Fitting an antibody Fv to an acidic face of a Streptomyces acyl carrier protein

A protein surface rich in carboxylates is well solvated, and a binder that covers it must replace the displaced water with suitable charges and hydrogen bonds. That is the problem at this site on a Streptomyces acyl carrier protein, where acidic side chains lie across helices and loops, interspersed with nonpolar groups and exposed backbone.

The target sequence: MTDTTTALDAALVPDVIGKLVHCLAPAKRDITPTTRFISDLAYHSLAMAELGYIVEDLFELDALPYEQTMGLETVQDIVELIQKHLEAGEGTMPTAEQVQMALAPHGGDWPLAG

The starting Fv: VH: EVQLQESGPSLVKPSQTLSLTCSVTGDSVTNGRWSWIRKFPGNKLEYMGYISHSGRTYYHPSLKSRISITRDTSKNQYYLQLNSVTTEDTATYYCARGRLEYWGQGTSVTVSS VL: DIVLTQSPATLSVTPGDSVSLSCRASQSVERYLHWYQQKSHESPRLLIKYASMLVSGIPSRFSGSGSGTDFTLSINSVETEDFGMYFCQQSREKPYTFGGGTKLEIK

Computed backbone of the complex, before any changes:
């Protein structure tokens, strides 16, 4: 992939979310769909809130309703929530450059050239 | 780089329809959210509404009966239509993309007899 | 509607001064509060998103803080290009609303 200004394929939502979750996690672990925010990664309420704002900003979503976020326990739960919004025509996939800029402050990296 | 440019009349008579065009380059109007904002004399800003990439719209409740936001994907443009204008609709009108990170230059519209 | 009240209305400073601009929301907007700069004859420019996230390309002398109802935009060592209007805007709930602005002007 050589164009960093084109929106990424929606199939990459798991990869983008996985990198964000890893970079922001208080405890670093390998990320799988069943990885749990609290028990596996030590996310506390402030870290969960920060993750939320970064995800909403990156995917251009309005503030997510509490009833949609109150049951989020695993990485796959967030992935599915984001995929559902995108499929409903809400939000937008980021570009590779936007993902890199979201990750960089937290020590993460997204390949800009494919 | 996304660029937005407003165009349309600078003078509209009361009771007529204000129609503005936003021409977009550097991105497609089918990506993201495309908004209209206006700034009244005295520096008061109002978020008027948007059209999303899917074509879904949102309108400020005070404008809901008079406003329409549409797009033409083949021209990469989106539009504001505001019906039954009064002098209180005199403002600078801006188009903006997404979370308002890209703004057009603005176009001044006066509603006057 | 959520009302955002900015203070002061006008702030007169000398280049090199450090300043803080206030935005108070009529109810909690959590961190869904964003700051814009508008110079004369220009369109607004986004400076800070989500209360404290500096936008790419904005000088590091700008910073934001706060959550809930009380927010601050700080400019460390004001430069001549910083003079103009500053607006806060909330995106917690529709209709999205803007503050009335603070004019930053040369003393």
């Amino acid at each position: 992939m050589t164009d960093t200004t084109t929106a990424l394929d929606a199939a990459l939502v798991p990869d983008v979310i996985g990198k964000l979750v890893h970079c922001l996690a208080p405890a670093k672990r390998d990320i799988t769909p069943t990885t749990r925010f609290i028990s596996d990664l030590a996310y506390h309420s402030l870290a969960m809130a920060e993750l939320g704002y970064i995800v909403e900003d990156l995917f251009e979503l309005d503030a997510l309703p509490y009833e949609q976020t109150m049951g989020l326990e695993t990485v796959q739960d967030i992935v599915e929530l984001i995929q559902k919004h995108l499929e409903a025509g809400e939000g937008t996939m980021p570009t590779a450059e936007q993902v890199q800029m979201a990750l960089a402050p937290h020590g993460g990296d997204w390949p800009l050239a494919g | 780089e996304v660029q937005l440019q407003e165009s349309g009349p600078s003078l509209v008579k009361p009771s007529q329809t204000l129609s503005l065009t936003c021409s977009v380059t550097g991105d497609s109007v089918t990506n993201g959210r495309w908004s209209w904002i206006r700034k009244f004399p005295g520096n008061k800003l109002e978020y008027m509404g948007y059209i999303s990439h899917s074509g879904r719209t949102y309108y400020h409740p005070s404008l809901k009966s008079r406003i329409s936001i549409t797009r033409d994907t083949s021209k990469n443009q989106y539009y504001l239509q505001l019906n039954s204008v009064t002098t209180e609709d005199t403002a600078t009108y801006y188009c903006a993309r997404g979370r308002l990170e890209y703004w057009g230059q603005g176009t001044s519209v006066t509603v006057s007899s | 509607d959520i009302v955002l009240t900015q203070s002061p209305a006008t702030l007169s400073v000398t280049p090199g001064d450090s300043v803080s601009l206030s935005c108070r929301a009529s109810q909690s907007v959590e961190r869904y509060l964003h700051w814009y700069q508008q110079k004369s004859h220009e369109s607004p420019r986004l400076l800070i998103k989500y209360a404290s996230m500096l936008v790419s390309g904005i000088p590091s002398r700008f910073s934001g803080s706060g959550s809930g109802t009380d927010f601050t935009l700080s400019i460390n060592s004001v430069e001549t290009e910083d003079f103009g209007m500053y607006f806060c805007q909330q995106s917690r709930e529709k209709p999205y609303t803007f503050g009335g602005g603070t004019k930053l002007e040369i003393k």

Numbering runs sequentially along each chain and follows no antibody scheme. Binder residues always carry the prefix VH or VL, and all others belong to the target. The structures here are computed, and every binding outcome is a prediction drawn from a modeled interface, with nothing measured.

At the outset, VH R33, VL K94 and VL Y96 gather around target D62, VH R97 and VH R99 meet E60, and CDR-H2 reaches the loop from G89 to G91. VL R31, VL Y32 and VL Y50 lie against the helix bearing Y53, E56 and D57. Each step is compared with the parent sequence, meaning the best design so far.

Step 1. In the presence of VH S54T and VL Y50H, predicted binding appears greatly diminished. In CDR-H2, VH S54 only grazes G89, and threonine makes no lasting contact. In CDR-L2, VL Y50 rests on Y53 and D57, whereas the smaller histidine keeps Y53 and hydrogen bonds to D57. The pose shifts, and VH R56 loses its salt bridge to E90. Neither edit can be blamed separately, and both are dropped.

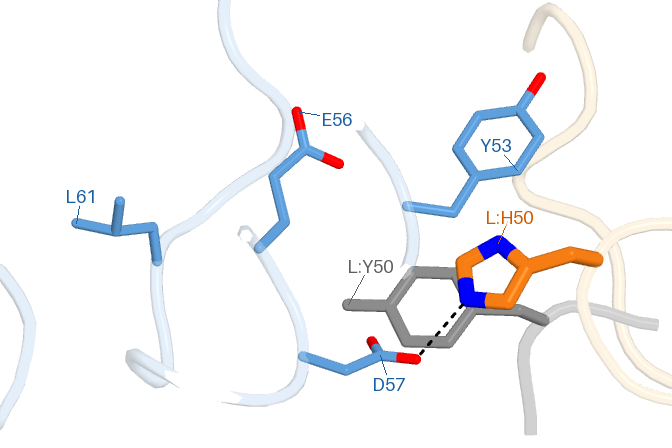
VL Y50H near target Y53, E56, D57 and L61, with the old side chain gray, the new one orange and target residues blue. These views use one predicted model apiece and draw its polar contacts as dashes; the description keeps to bonds found in a majority of the models.

Step 2. The binder is changed by VL R31Y, and the model predicts impairment. Tyrosine at this CDR-L1 position lies against Y53 as arginine does, but neighboring VL Y32 loses its own packing there. VH R99 gains a hydrogen bond to the E56 backbone, without rescuing the design. Giving up a positive charge beside an acidic helix may be the cost.

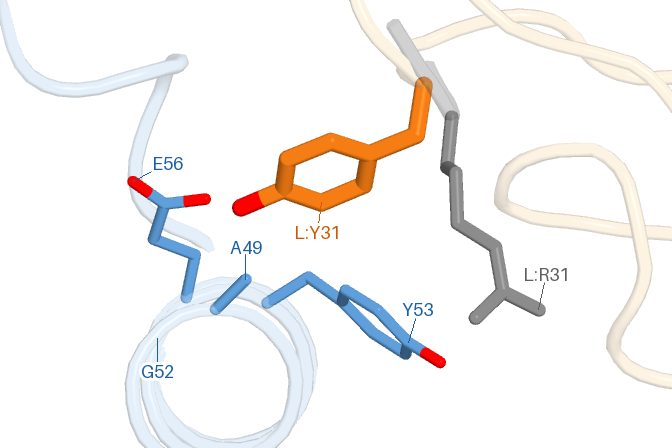
VL R31Y with target A49, G52, Y53 and E56.

Step 3. According to the structural model, VL R31H decreases binding. Histidine also packs against Y53, so the contacts do not explain the decline. Since both rings fare poorly, a long, flexible cation may suit this spot better than a largely neutral aromatic group. The parent sequence keeps its arginine.

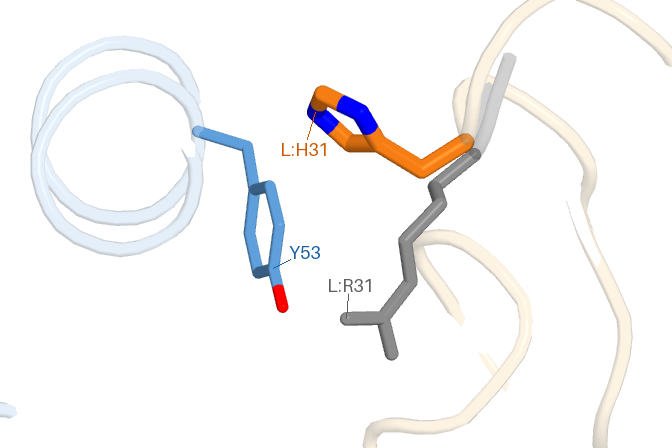
VL R31H beside target Y53.

Step 4. Binding after VH G32F and VH R33S is predicted to be much weaker. In CDR-H1, the glycine's backbone hydrogen bond to T92 gives way to a phenylalanine that merely brushes Q98 and M101. Serine cannot replace the arginine's salt bridge to D62 and only skims E60. The Fv repositions, and VH R56 loses its hold on A88 and E90. Added bulk and lost charge arrive together, so their costs cannot be separated, and neither edit is kept.

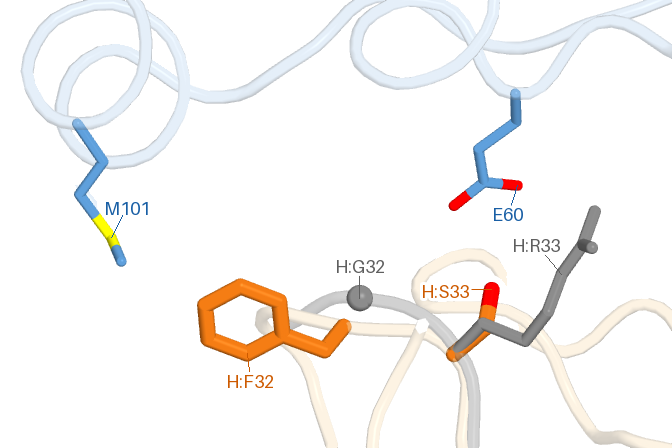
VH G32F and VH R33S with target E60 and M101, the old binder laid onto the new pose.

Step 5. Now, when it comes to VL S52T, predicted binding gets better. Neither serine nor threonine at this CDR-L2 position makes steady contact with the target. Elsewhere, VL R31 gains a backbone hydrogen bond with Y53. The branched side chain may subtly adjust the VL loops, though the contacts offer no direct explanation. VL S52T enters the parent sequence.

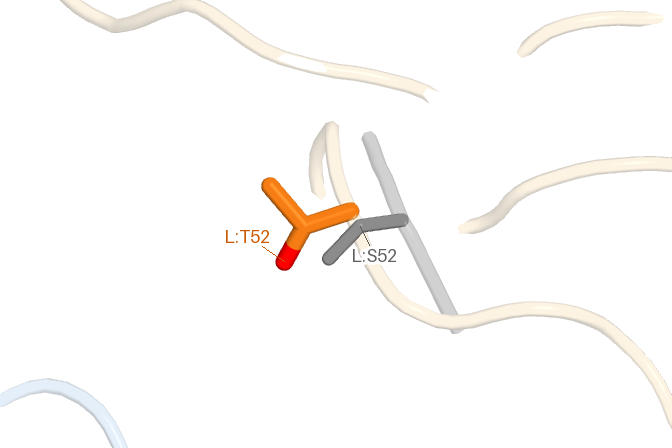
VL S52T, with no target residue near enough to be drawn.

Step 6. Bottom line on VH R33I: poorer predicted binding. The arginine's salt bridge to D62 disappears, leaving an isoleucine in glancing contact with E60. VH R99 takes up a salt bridge to D62, but this apparently cannot make up for placing a hydrocarbon among carboxylates. The edit is discarded.

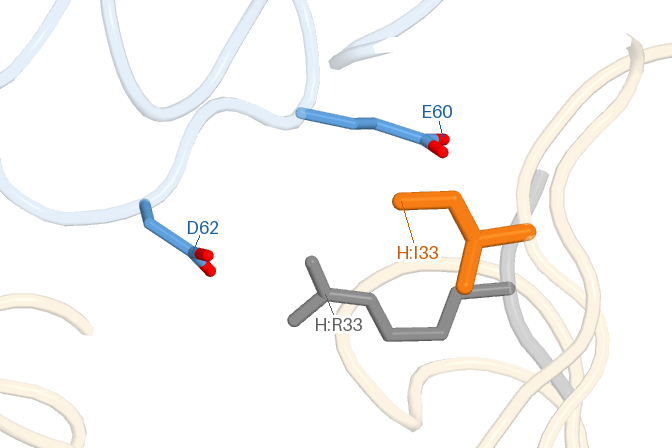
VH R33I near target E60 and D62.

Step 7. In the presence of VH G32L, modeled binding appears diminished. Glycine in the current parent sequence has only slight contact with E60 and T92, and leucine presses against both. VH R99 again picks up D62, but VH R97 in CDR-H3 loses its salt bridge to E60. The extra packing seems to displace a more valuable charge pair, and glycine stays.

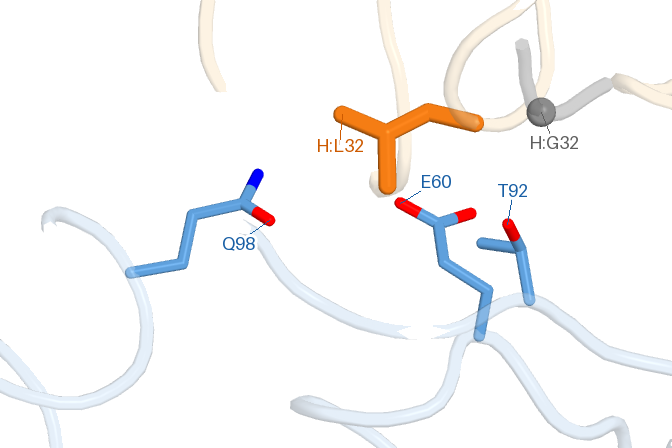
VH G32L with target E60, T92 and Q98.

Step 8. The binder is changed by VL Y50Q, and the expected result is severe impairment. Glutamine retains contact with Y53 but gives up the tyrosine's packing on D57. The pose moves, undoing the VL R31 backbone bond to Y53 and the packing of VH R99 on E60. This lone edit suggests that the tyrosine's shape helps seat the whole Fv, which would also fit step 1. Tyrosine is retained.

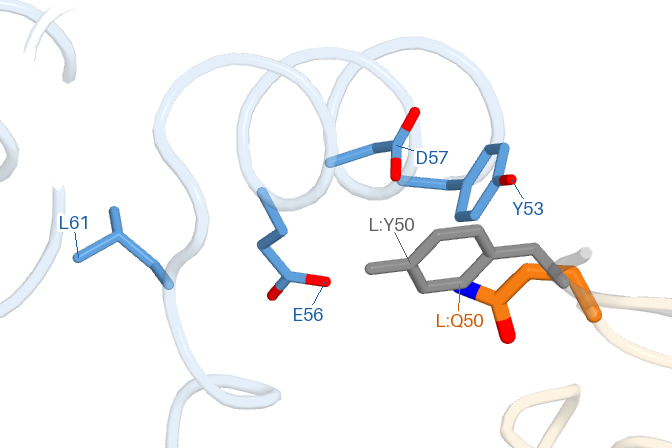
VL Y50Q near target Y53, E56, D57 and L61.

Step 9. According to the structural model, VH R33L decreases binding. Like isoleucine, leucine forfeits the D62 salt bridge and hardly reaches E60. With differently branched side chains giving the same outcome, the missing charge is a likelier cause than shape. VH R33 remains.

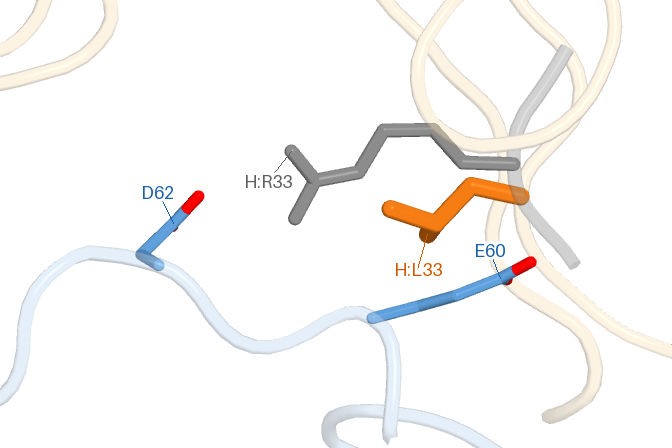
VH R33L near target E60 and D62.

Step 10. Binding after VH S52R is predicted to be stronger. Serine at this CDR-H2 position has no persistent partner, while arginine forms a salt bridge with D62, hydrogen bonds to the E60 backbone and lies against E90. VH Y50 also gains a hydrogen bond to D62 and VH R56 packs on E90, although VH H53 leaves G89. Arginine's length and broad, charged tip plausibly let it span the two acidic loops. VH S52R joins the parent sequence.

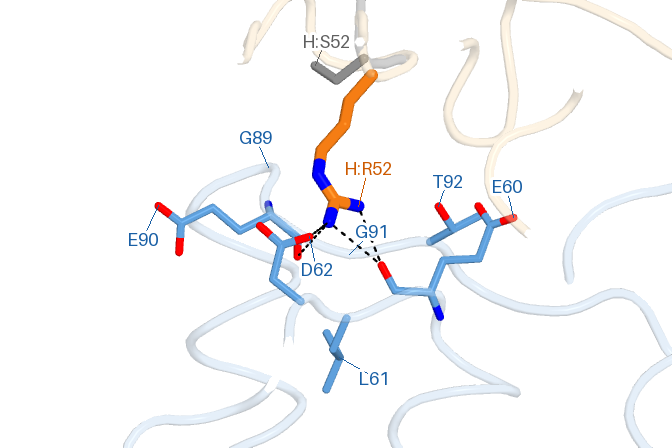
VH S52R between target E60 to D62 and G89 to T92.

Step 11. Now, when it comes to VH G32I, predicted binding gets much worse. Isoleucine turns glycine's faint contacts with E60 and T92 into close packing, and, as with leucine, the salt bridge from VH R97 to E60 breaks. VH R99 also comes away from D57, while VH H53 regains G89. Every larger residue tried here is consistent with a need to leave room around E60, and the edit is dropped.

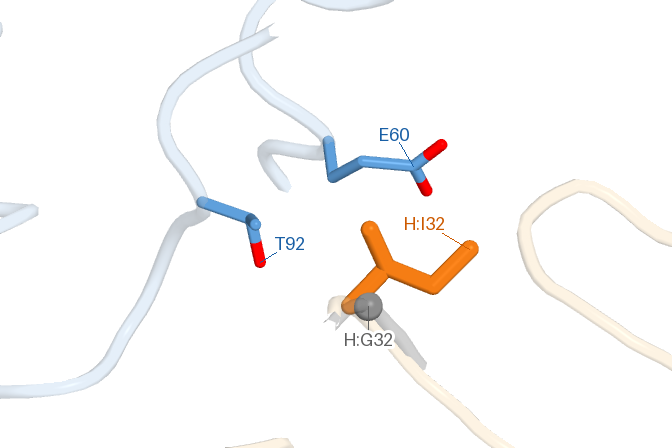
VH G32I against target E60 and T92.

Step 12. Bottom line on VH R56I with VH R99K: improved predicted binding. In CDR-H2, isoleucine keeps the arginine's packing on G89 but gives up E90, salt bridge included. In CDR-H3, lysine stays against E60 and hydrogen bonds to the L61 backbone, while the arginine's contacts with D57 and its salt bridge to E60 vanish. These losses do not explain a gain, though relief of crowding among the binder's cations is one possibility. Neither edit can be credited alone, and both pass into the parent sequence.

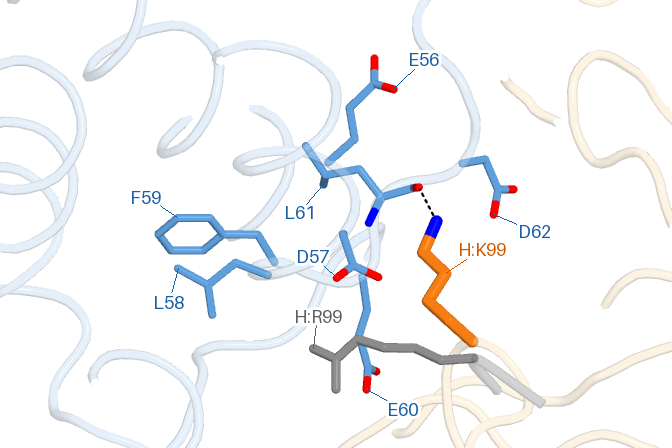
VH R99K beside the target stretch from E56 to D62.

Step 13. In the presence of VH R52K and VL Y50W, computed binding appears sharply diminished. Lysine preserves the arginine's links to D62 and E90 but loses the hydrogen bond to the E60 backbone. Tryptophan covers Y53 and D57 as tyrosine does. Nearby, VL K49 stops packing on D57 and VL Y96 loses its bond to D62, despite added CDR-H2 packing along E90 to T92. The narrower cation, the larger ring or both could be responsible, and neither is kept.

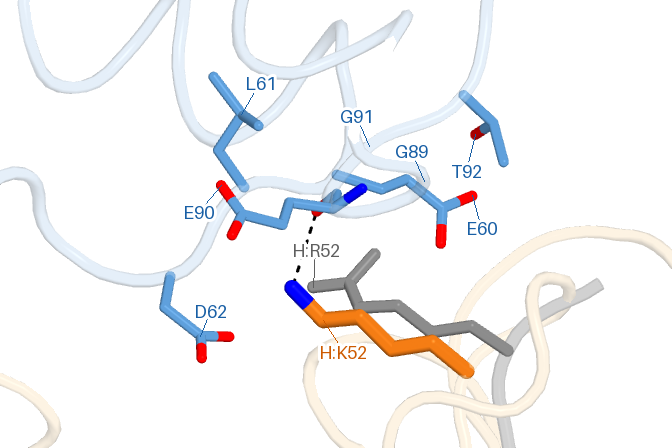
VH R52K with target E60 to D62 and G89 to T92.

Step 14. The binder is changed by VL R31K, with essentially no net effect on predicted binding. Lysine keeps the packing and backbone hydrogen bond with Y53, but lacks the salt bridge to E50 that arginine makes in this parent sequence. That particular pair therefore seems dispensable. Read with steps 2 and 3, the result suggests that a flexible cation is enough. The parent sequence is unchanged.

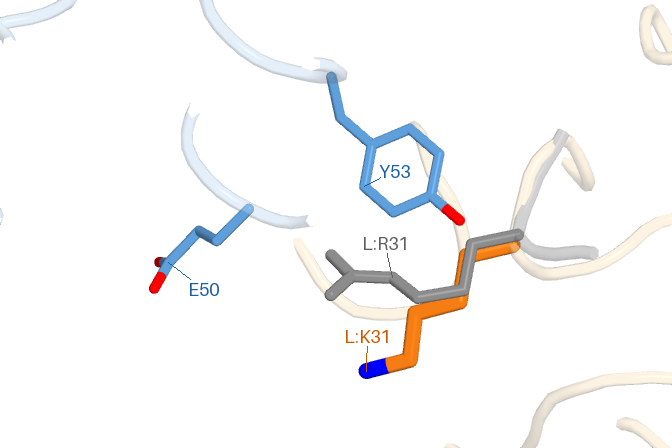
VL R31K with target E50 and Y53.

Step 15. According to the structural model, VL S56R leaves binding about the same. At this end of CDR-L2, serine and arginine alike make only marginal contact with M101. The added charge finds no acidic partner, which probably explains its lack of effect, and it is not carried forward.

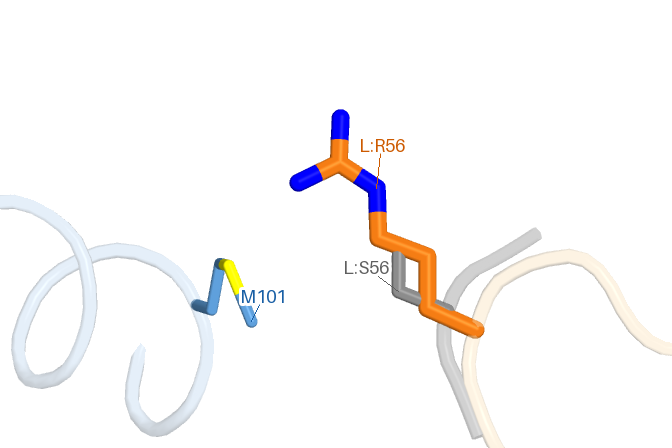
VL S56R near target M101.

Step 16. Binding after VH G98R is expected to be much the same. Glycine in CDR-H3 just grazes E60, whereas arginine packs against E60 and Q98 without forming a salt bridge. VH K99 gains a bond to the E56 backbone, and VH E101 no longer sits close to the like-charged E60. These changes look favorable, so the contacts leave the flat result unexplained. Glycine is retained.

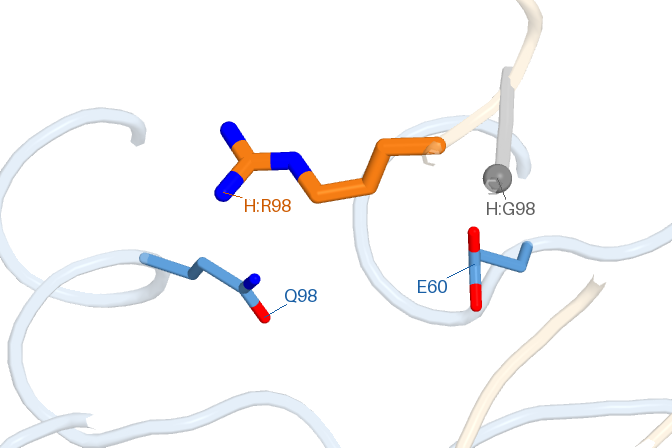
VH G98R with target E60 and Q98.

Step 17. Now, when it comes to VL Y32K, predicted binding stays roughly where it was. Lysine in CDR-L1 preserves the tyrosine's packing on Y53, E56 and A63, replaces its hydrogen bond to E56 with a salt bridge, and reaches the L64 backbone. VL Y50 also engages E56, but VH R52 loses its bond to the E90 backbone. Gains and losses may cancel, and the edit is not adopted.

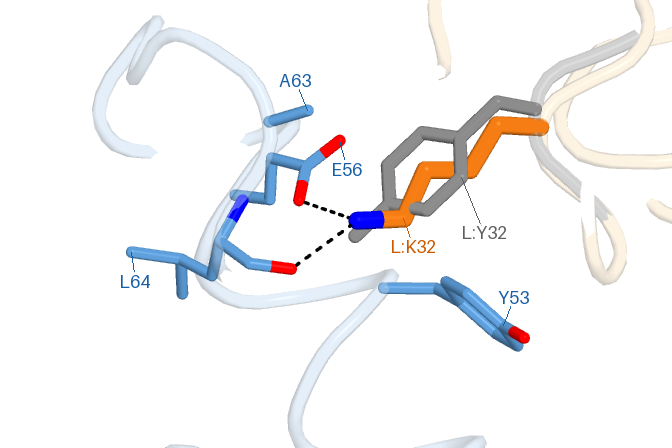
VL Y32K among target Y53, E56, A63 and L64.

The best design overall comes from step 12 and carries VL S52T, VH S52R, VH R56I and VH R99K. It is predicted to bind far better than the starting Fv, and its interface is modeled with confidence.

Its sequence: VH: EVQLQESGPSLVKPSQTLSLTCSVTGDSVTNGRWSWIRKFPGNKLEYMGYIRHSGITYYHPSLKSRISITRDTSKNQYYLQLNSVTTEDTATYYCARGKLEYWGQGTSVTVSS VL: DIVLTQSPATLSVTPGDSVSLSCRASQSVERYLHWYQQKSHESPRLLIKYATMLVSGIPSRFSGSGSGTDFTLSINSVETEDFGMYFCQQSREKPYTFGGGTKLEIK

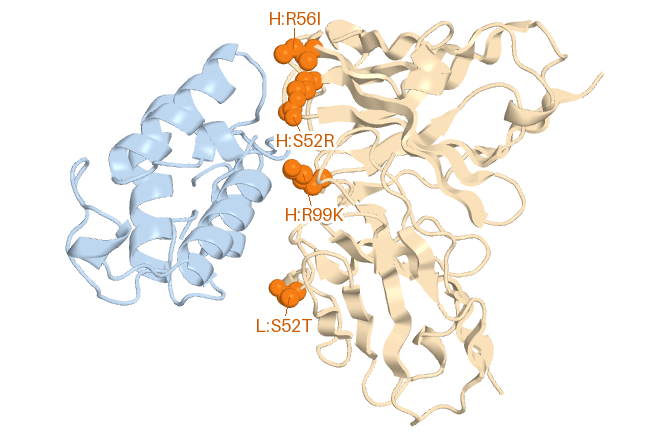
The whole final complex, with the target pale blue, the binder pale orange and side chains that differ from the start shown as orange spheres.

For this target, the predictions favor well-placed cations around the loop from E60 to D62. Arginines at VH 33 and VH 52 pair with D62, supported by VL K94 and hydrogen bonds from VH Y50 and VL Y96, while VH R97 pairs with E60. VH R52 also links this loop to E90, beside which VH H53 and VH S54 bond to exposed backbone. Isoleucine at VH 56 and lysine at VH 99 are favored as a pair, and threonine at VL 52 appears to help indirectly.

Along the helix, the predictions favor tyrosine at VL 50 over Y53 and D57, with VL K49 pairing with D57. VL 31 takes arginine or lysine against Y53, and VL 32 accepts tyrosine or lysine facing E56. They argue against bulk at VH 32, uncharged residues at VH 33, rings at VL 31 and replacing VL Y50. Extra positive charge is not enough in itself, since arginine at VL 56 or VH 98 brings no predicted gain.